# Mutating an antibody Fv against a pyrin domain

The target comes from a pyrin domain-containing protein of therian mammals. The site spans an exposed loop, a neighbouring helical surface and the C-terminal end of the sequence.

Target sequence: MGITPRNILMNILEDLIEEELKKFKFQLEDPPLKDFGPLPRSQLHSAQPVDLAELLIRHYGVNYAVEVTKAVLEIINQRDLVEKLEQAIEKGKNRSN

Starting Fv: VH: EVQLVESGGGLVQPGGSLRLSCAASGFTFRSSFMHWVRQAPGKGLEWVARIFIRSGDTRYADSVKGRFTISADTSKNTAYLQMNSLRAEDTAVYYCSRPRPRGSGQEDVWGQGTLVTVSS VL: DIQMTQSPSSLSASVGDRVTITCRASQDIGDDLAWYQQKPGKAPKLLIYSADTLQSGVPSRFSGSRSGTDFTLTISSLQPEDFATYYCQQEDLYSTTFGQGTKVEIK

Computed backbone of the complex, before any changes:
């Protein structure tokens, strides 16, 4: 698989266990960053990690999707995944060149 | 009212320095990306740099890496572009912009532009 | 690096004409493409985001589409106020890239 924003987000979200993924989805209904619109529950409830990555990017755009993801991961105490996401982005930069 | 106002443009000699300012109001500055985009006379748009204010994360176009620095001061709701080692090809109108935060009902916002002329 | 090749560089058309502007990405960028309109002396204005989604307040005569790495902006019936330069714009995690622009002139 190539190193795309979608794949980077998907891989991070796949590391959430079911309970953590439920918390993540719940936070997207009222995101922690001001001026960002929520994702409605109807779009989220059956979404798998690949679906969430697509929803985030289409809803927020690539760069805001990353920042919303980091903020939500921090709120649900997944700081290791925030670091992993940041590292994956930097590795993708080197490989895409 | 959402607003961005650039200032600090002017005439400068090659090799000189200049600092542009982008004063922001009407939105949550800390939760935003801020960009600088330039347009040389009669030419198209060229992205220069971006910052995510909250984290301080920055990215630069290859044409300005090592010479330009984007920064922000949240106490003043202001983003900056420090331009060093200026060249004639840096002559342009410089816009700051805040890309649209989706789902918020807000639009992307651009300033009016400030002209930088690099000429001996 | 992702390059955006926009065509044509300019065109002339009459009021009521259908106008098509294309932008080709050098690699797969998904739907991560926007279209901007810029009138002389003004900052750019967002028309289309996510390849095909119309920004609020933009007339429905504007539309966007994607086929692979080819993106199209269409003005279904050109109006006098559509005289402007149009840019495609791609944003990824590392940089932002604009197309070269298309100047649309009204005959």
């Amino acid at each position: 698989m190539g190193i795309t924003p979608r794949n980077i987000l998907m891989n991070i979200l796949e590391d959430l266990i079911e309970e953590e993924l439920k918390k993540f989805k719940f936070q997207l209904e009222d995101p922690p960053l001001k001026d960002f619109g929520p994702l409605p529950r109807s779009q989220l409830h059956s979404a798998q990690p690949v679906d969430l990555a697509e929803l985030l990017i289409r809803h927020y755009g690539v760069n805001y999707a990353v920042e919303v993801t980091k903020a939500v991961l921090e709120i649900i105490n997944q700081r290791d995944l925030v670091e992993k996401l940041e590292q994956a982005i930097e590795k993708g930069k080197n490989r895409s060149n | 009212e959402v607003q961005l106002v650039e200032s600090g443009g002017g005439l400068v000699q090659p090799g000189g320095s200049l600092r542009l300012s982008c004063a922001a109001s009407g939105f949550t500055f800390r939760s935003s990306f801020m960009h600088w985009v330039r347009q040389a006379p009669g030419k198209g748009l060229e992205w220069v740099a971006r910052i995510f204010i909250r984290s301080g994360d920055t990215r630069y176009a290859d044409s300005v890496k090592g010479r330009f620095t984007i920064s922000a001061d949240t106490s003043k709701n202001t983003a900056y572009l420090q331009m060093n080692s200026l060249r004639a090809e840096d002559t342009a109108v410089y816009y700051c912009s805040r890309p649209r935060p989706r789902g918020s009902g807000q639009e992307d916002v651009w300033g009016q532009g400030t002209l930088v002329t690099v000429s001996s | 690096d992702i390059q955006m090749t926009q065509s044509p560089s300019s065109l002339s058309a009459s009021v009521g004409d259908r106008v098509t502007i294309t932008c080709r990405a050098s690699q797969d960028i998904g739907d991560d493409l926007a279209w901007y309109q810029q009138k002389p002396g003004k900052a750019p204005k967002l028309l289309i985001y996510s390849a095909d989604t119309l920004q609020s307040g933009v007339p429905s005569r504007f539309s966007g589409s994607r086929s692979g790495t080819d993106f199209t902006l269409t003005i279904s019936s050109l109006q006098p106020e559509d005289f402007a330069t149009y840019y495609c714009q791609q944003e990824d995690l590392y940089s932002t890239t604009f197309g070269q622009g298309t100047k649309v002139e009204i005959k």

All structures and outcomes here are computed, and none is measured. Numbering runs sequentially along each chain rather than following an antibody scheme. Each mutant is built on and compared with the reference, the best design so far.

## 1. Heavy-chain S32Y/F52R/R54S, light-chain D92L

Heavy-chain S32 grazes target Y64, while F52 packs on target E67 and R54 on target L33. The light-chain D92 backbone hydrogen-bonds to target N63.

These mutations yield a binder predicted to grip far less firmly than the reference. No reliable pose emerges, so contacts cannot explain the loss.

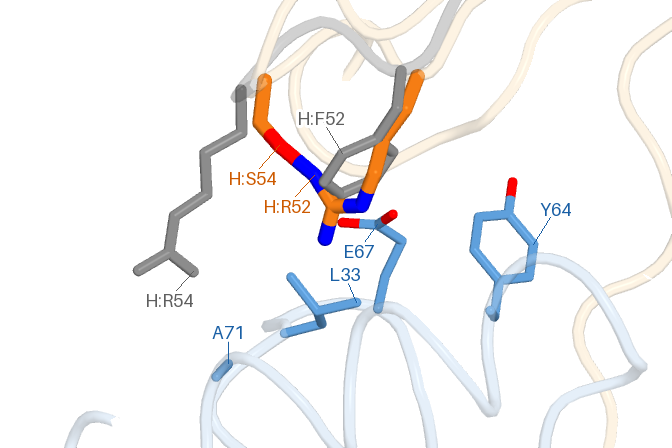
Heavy-chain F52R/R54S near target L33, Y64 and E67, with old side chains gray, new ones orange and target residues blue. The close-ups each come from a single predicted structure, whose polar contacts are dashed; only those that persist from model to model count as bonds in the text.

## 2. Heavy-chain T28I/F52L, light-chain L93S

Heavy-chain T28 touches target K34 and hydrogen-bonds to target D35, and F52 rests on target E67. Light-chain L93 lies against target P5, V62 and I89.

The computed verdict is a badly impaired binder, with no dependable pose. Losing the threonine hydroxyl or putting serine against a hydrophobic patch could each be costly, but neither is tested alone.

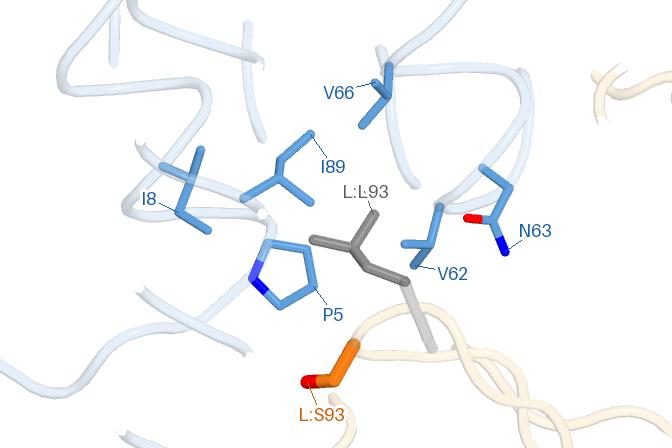
Light-chain L93S, laid onto the earlier pose, near target P5, V62 and I89.

## 3. Heavy-chain R50S

Heavy-chain R50, in CDR-H2, hydrogen-bonds to target N63.

In silico, R50S looks like a wash. Serine makes no lasting contact, and heavy-chain R59 trades its salt bridge with target E90 for contacts with target K93. Such rearrangement may compensate for the missing arginine. The reference stays.

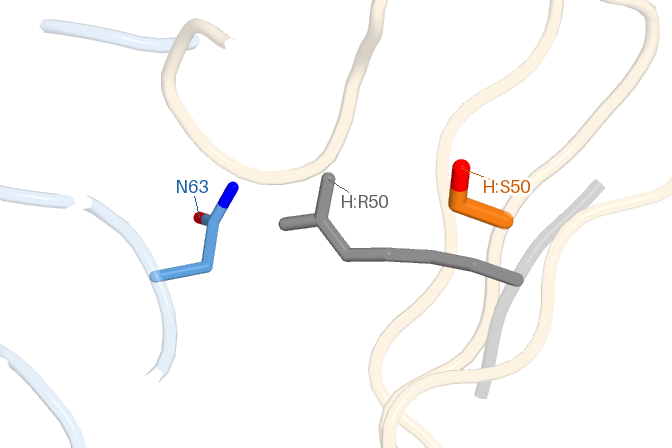
Heavy-chain R50S beside target N63.

## 4. Heavy-chain F27W/S31A, light-chain D31N/L93R

Heavy-chain F27 brushes target D35, and S31 brushes target L33, K34, F36 and Y64. Light-chain D31 forms a salt bridge with target R58, and L93 covers the hydrophobic patch.

With these mutations, the binder is expected to fall far short of the reference. The pose is unresolved. Removing a salt bridge and placing a charge against nonpolar side chains are both plausible causes.

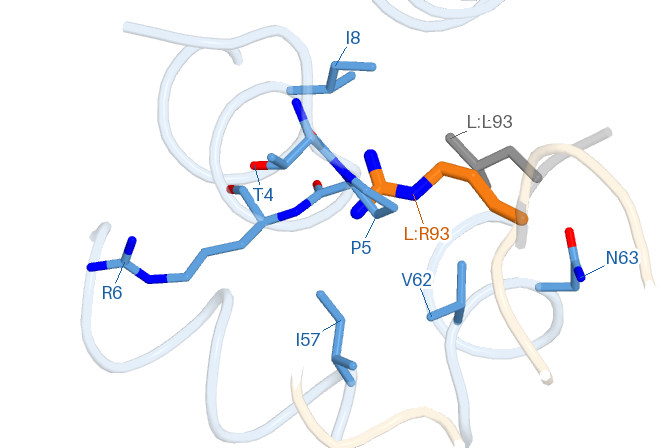
Light-chain L93R, laid onto the earlier pose, near target P5, I8 and V62.

## 5. Heavy-chain P99I/R100K, light-chain D32L/D92L

The heavy-chain P99 backbone hydrogen-bonds to target Y64, which R100 only grazes. Light-chain D32 packs on target V62, and the D92 backbone bonds to target N63.

The modelled grip is weaker than the reference's. The first three positions keep their contacts, but light-chain L92 loses its bond to target N63, as does light-chain E91. Disturbing this polar cluster may matter, although other bonds disappear too.

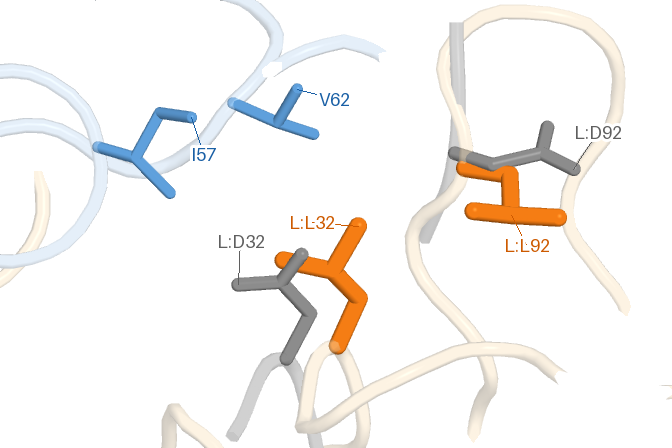
Light-chain D32L/D92L near target I57 and V62.

## 6. Heavy-chain R54V

Heavy-chain R54, in CDR-H2, leans on target L33.

The predicted verdict on R54V is an equivalent binder. Valine makes no steady contact, while heavy-chain S31 picks up a hydrogen bond to the target K34 backbone. The arginine's packing seems dispensable, and the reference is unchanged.

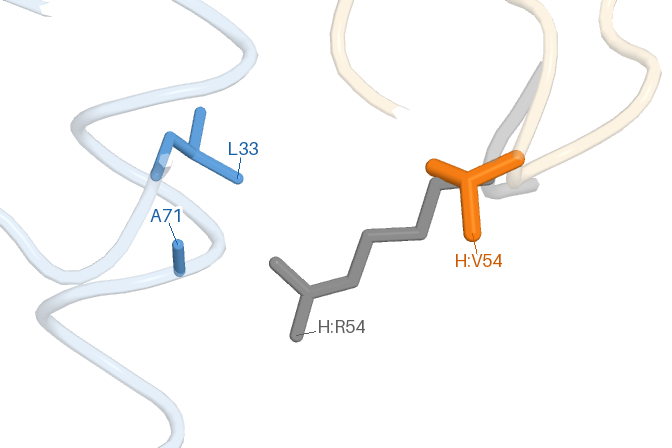
Heavy-chain R54V near target L33 and A71.

## 7. Heavy-chain S31D

Heavy-chain S31, in CDR-H1, makes only glancing contact with target L33, K34, F36 and Y64.

Checked computationally, S31D looks like an upgrade. Aspartate packs on target L33 and hydrogen-bonds to the target K34 backbone. A carboxylate is a good acceptor for an exposed backbone NH, and the longer side chain probably engages a loop that serine scarcely reaches. This mutant becomes the reference.

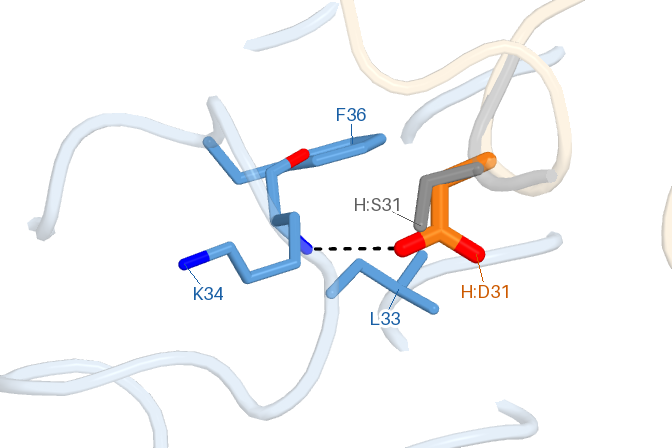
Heavy-chain S31D against target L33, K34 and F36.

## 8. Heavy-chain F27D/D57T/G103F

Heavy-chain F27 grazes target D35, D57 has no stable partner, and G103 shares a backbone hydrogen bond with target H59.

With all three included, the binder is predicted to outbind the reference, and replaces it. Heavy-chain T57 hydrogen-bonds to target K70, S55 gains a bond to target E67, and F103 settles among target F36, H59, Y60 and Y64. Heavy-chain D27 only brushes target K34, and T28 loses its bonds to target D35. The new polar contacts or the aromatic packing could account for the gain.

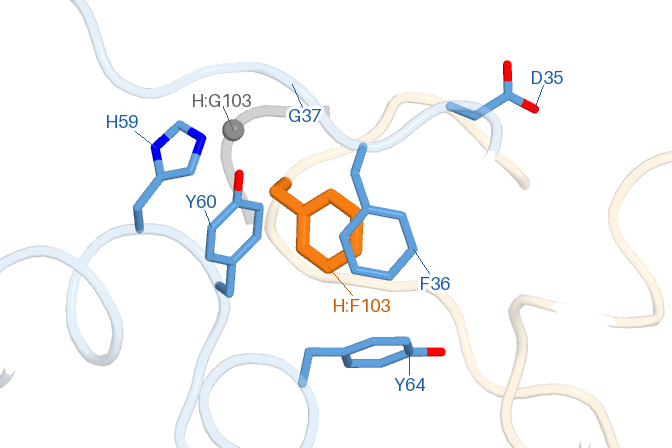
Heavy-chain G103F among target F36, H59, Y60 and Y64.

## 9. Heavy-chain Q106P

Heavy-chain Q106, in CDR-H3, hydrogen-bonds to target D35.

Q106P yields a binder predicted to grip about as firmly as the reference, which stays. Proline makes no persistent contact, suggesting that the glutamine's bond adds little.

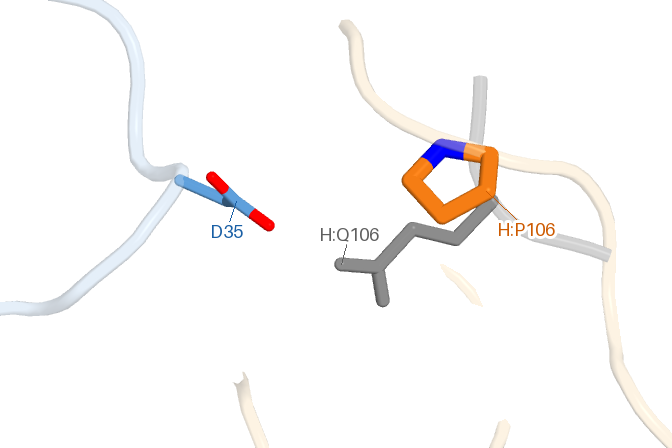
Heavy-chain Q106P beside target D35.

## 10. Heavy-chain D31N/F33D/F103G

Heavy-chain D31 holds the target K34 backbone, F33 lies across target N63, Y64 and E67, and F103 occupies the aromatic cluster around target Y60.

The computed verdict is a severely impaired binder. Heavy-chain N31 loses the backbone bond, G103 bonds to the target G37 and H59 backbones, and D33 bonds to target Y64 but no longer covers N63 or E67. Replacing a central ring with an acid near target E67 is a likely liability, though it is not isolated.

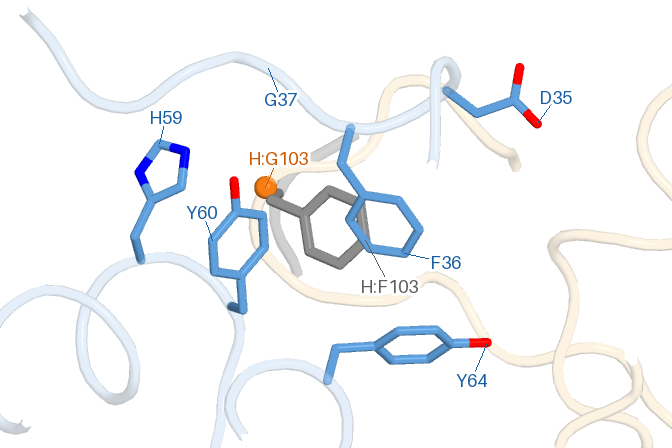
Heavy-chain F103G near target F36, G37, H59 and Y60.

## 11. Heavy-chain D31W

Heavy-chain D31 packs on target L33 and K34 and bonds to the latter's backbone.

In silico, D31W comes out level with the reference and is not kept. Tryptophan gives up that bond but spreads over target P32, L33, F36 and A71, while heavy-chain R54 finds a salt bridge with target E74. Broader packing apparently can substitute for the polar contact.

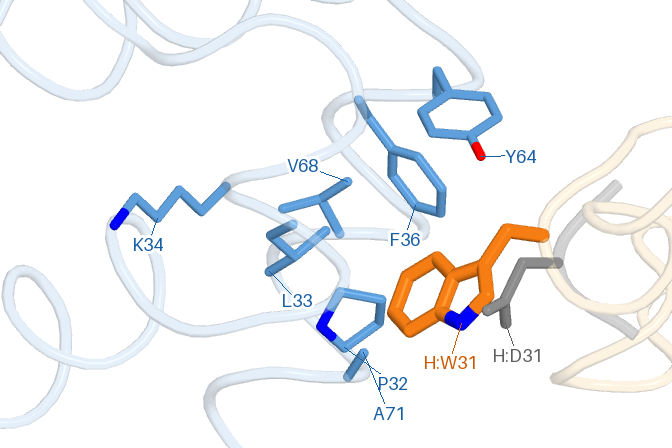
Heavy-chain D31W against target P32, L33, F36 and A71.

## 12. Heavy-chain T28V/F103L, light-chain Y94F

Heavy-chain T28 touches target K34 and D35, and F103 sits in the aromatic cluster. Light-chain Y94 packs on target I89, G92 and K93 and hydrogen-bonds to the I89 and K93 backbones.

So long as it carries these mutations, the binder is expected to underperform the reference. Heavy-chain V28 loses target D35, and L103 reaches only target H59 and Y60. Light-chain F94 still packs but has no hydroxyl for the backbone bonds. Any of these losses might contribute.

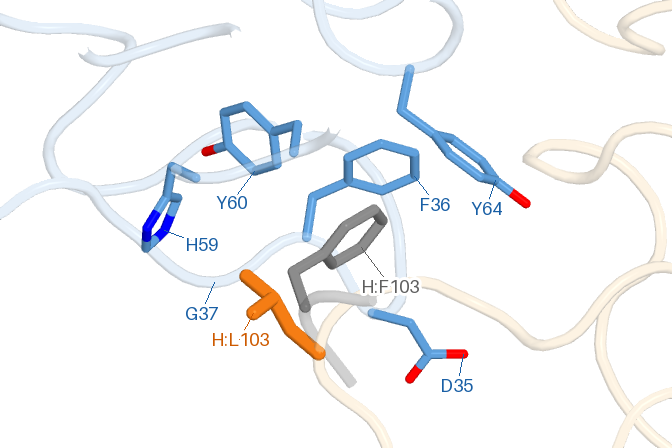
Heavy-chain F103L near target F36, H59, Y60 and Y64.

## 13. Heavy-chain D31W/S55N, light-chain Y94F

Heavy-chain D31 bonds to the target K34 backbone and S55 to target E67. Light-chain Y94 bonds to the target I89 and K93 backbones.

This combination is predicted to grip far less firmly than the reference. Heavy-chain W31 packs on target P32, L33 and A71, and N55 keeps the bond to target E67, but light-chain F94 again loses its hydrogen bonds. Since D31W alone is neutral, suspicion falls on the missing hydroxyl, although S55N or the combination may share responsibility.

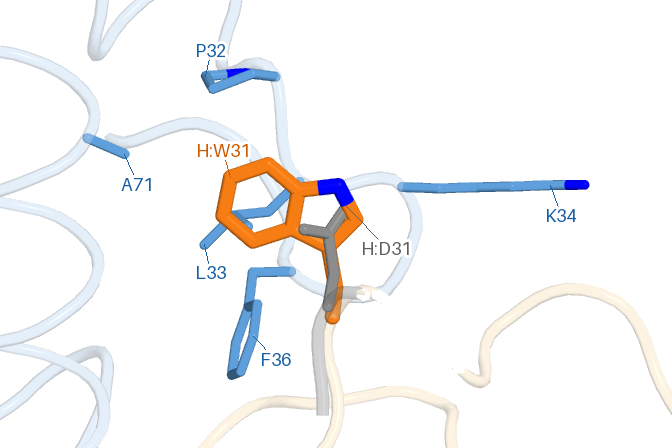
Heavy-chain D31W near target P32, L33 and A71.

## 14. Heavy-chain F103G

Heavy-chain F103 packs against target F36, H59, Y60 and Y64.

The modelled verdict on F103G is an equivalent binder, so phenylalanine stays. Glycine restores the backbone bond to target H59, while heavy-chain R102 bonds to the target Y60 backbone and R100 pairs with target D35. These gains may offset the lost ring and lost CDR-H2 bonds. The result also points toward D31N or F33D as the problem in mutant 10.

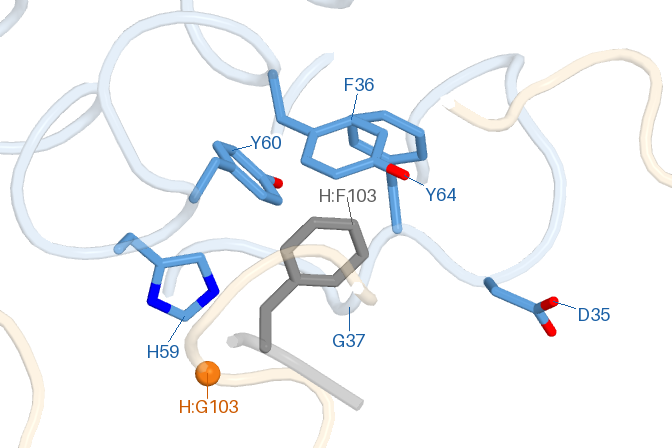
Heavy-chain F103G beside target F36, H59, Y60 and Y64.

## 15. Heavy-chain F52Y/R102I/F103M

Heavy-chain F52 packs on target Y64 and E67, R102 on target Y60 and G61, and F103 on the aromatic cluster.

Computationally, this looks like a major downgrade. The pose shifts, heavy-chain Y52 only skims target Y64, and neither I102 nor M103 holds a contact. Because position 103 tolerates even glycine, the changes at 52 and 102 are the likelier causes.

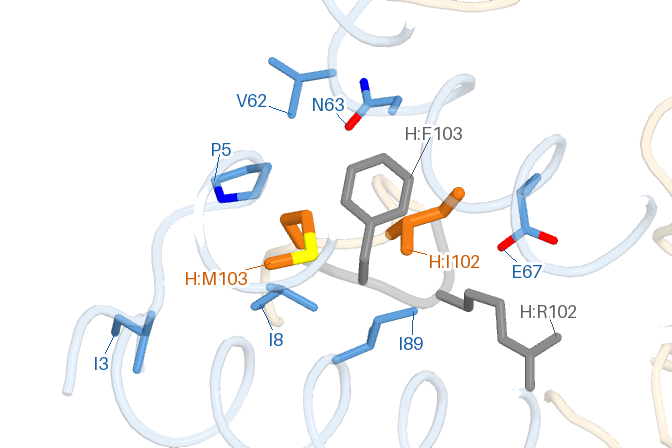
Heavy-chain R102I/F103M, with the old binder laid onto the new pose, near target V62, N63 and E67.

## 16. Heavy-chain D27F/D31E/Q106P, light-chain Y94W

Heavy-chain D27 grazes target K34, D31 bonds to that residue's backbone, and Q106 bonds to target D35. Light-chain Y94 holds the target I89 and K93 backbones.

With these mutations, the binder is expected to outbind the reference, and it takes over. Heavy-chain E31 keeps the backbone bond and P106 packs on target D35 and F36. With F27 restored, T28 regains its bonds to target D35, and R102 also reaches the target I57 backbone. Light-chain W94 retains the packing and the bond to target I89, presumably through its indole NH. No single mutation can claim the gain.

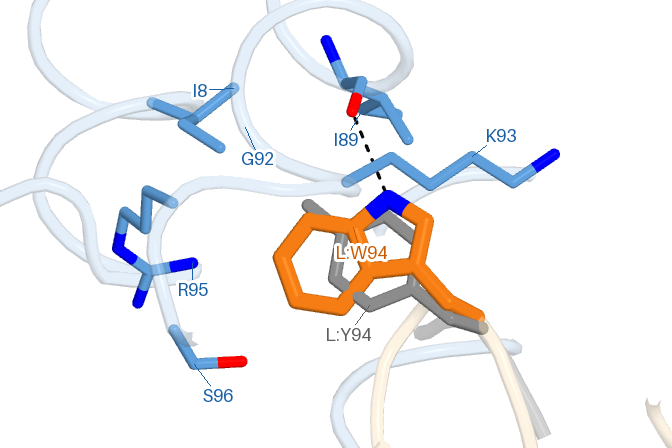
Light-chain Y94W against target I89, G92 and K93.

## What the target wants

Mutant 16 is the best design, predicted to bind far better than the start. It carries heavy-chain S31E/D57T/G103F/Q106P and light-chain Y94W.

Final Fv: VH: EVQLVESGGGLVQPGGSLRLSCAASGFTFRESFMHWVRQAPGKGLEWVARIFIRSGTTRYADSVKGRFTISADTSKNTAYLQMNSLRAEDTAVYYCSRPRPRFSGPEDVWGQGTLVTVSS VL: DIQMTQSPSSLSASVGDRVTITCRASQDIGDDLAWYQQKPGKAPKLLIYSADTLQSGVPSRFSGSRSGTDFTLTISSLQPEDFATYYCQQEDLWSTTFGQGTKVEIK

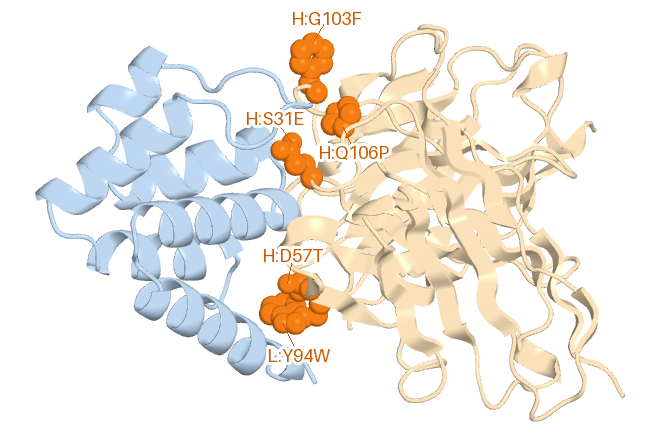
The final complex, with the target pale blue, the binder pale orange and side chains that differ from the start as orange spheres.

At the target's L33–F36 loop, the predictions favor threonine at heavy-chain 28 and an acid reaching the backbone from position 31, where tryptophan can also serve. Over target N63, Y64 and E67, they favor phenylalanines at heavy-chain 33 and 52, flanked by small hydroxyl side chains at 55 and 57 and by light-chain E91 and D92. Heavy-chain R102 lies along target I57–G61, whereas positions 50, 54, 103 and 106 tolerate the single changes tried.

On the light chain, the models prefer leucine at 93 against target P5, V62 and I89, and an aromatic hydrogen-bond donor at 94. They argue against polar residues on that hydrophobic patch, loss of the donor, an acid at heavy-chain 33, and replacement of heavy-chain F52 or R102, though each of these warnings rests on combined mutations.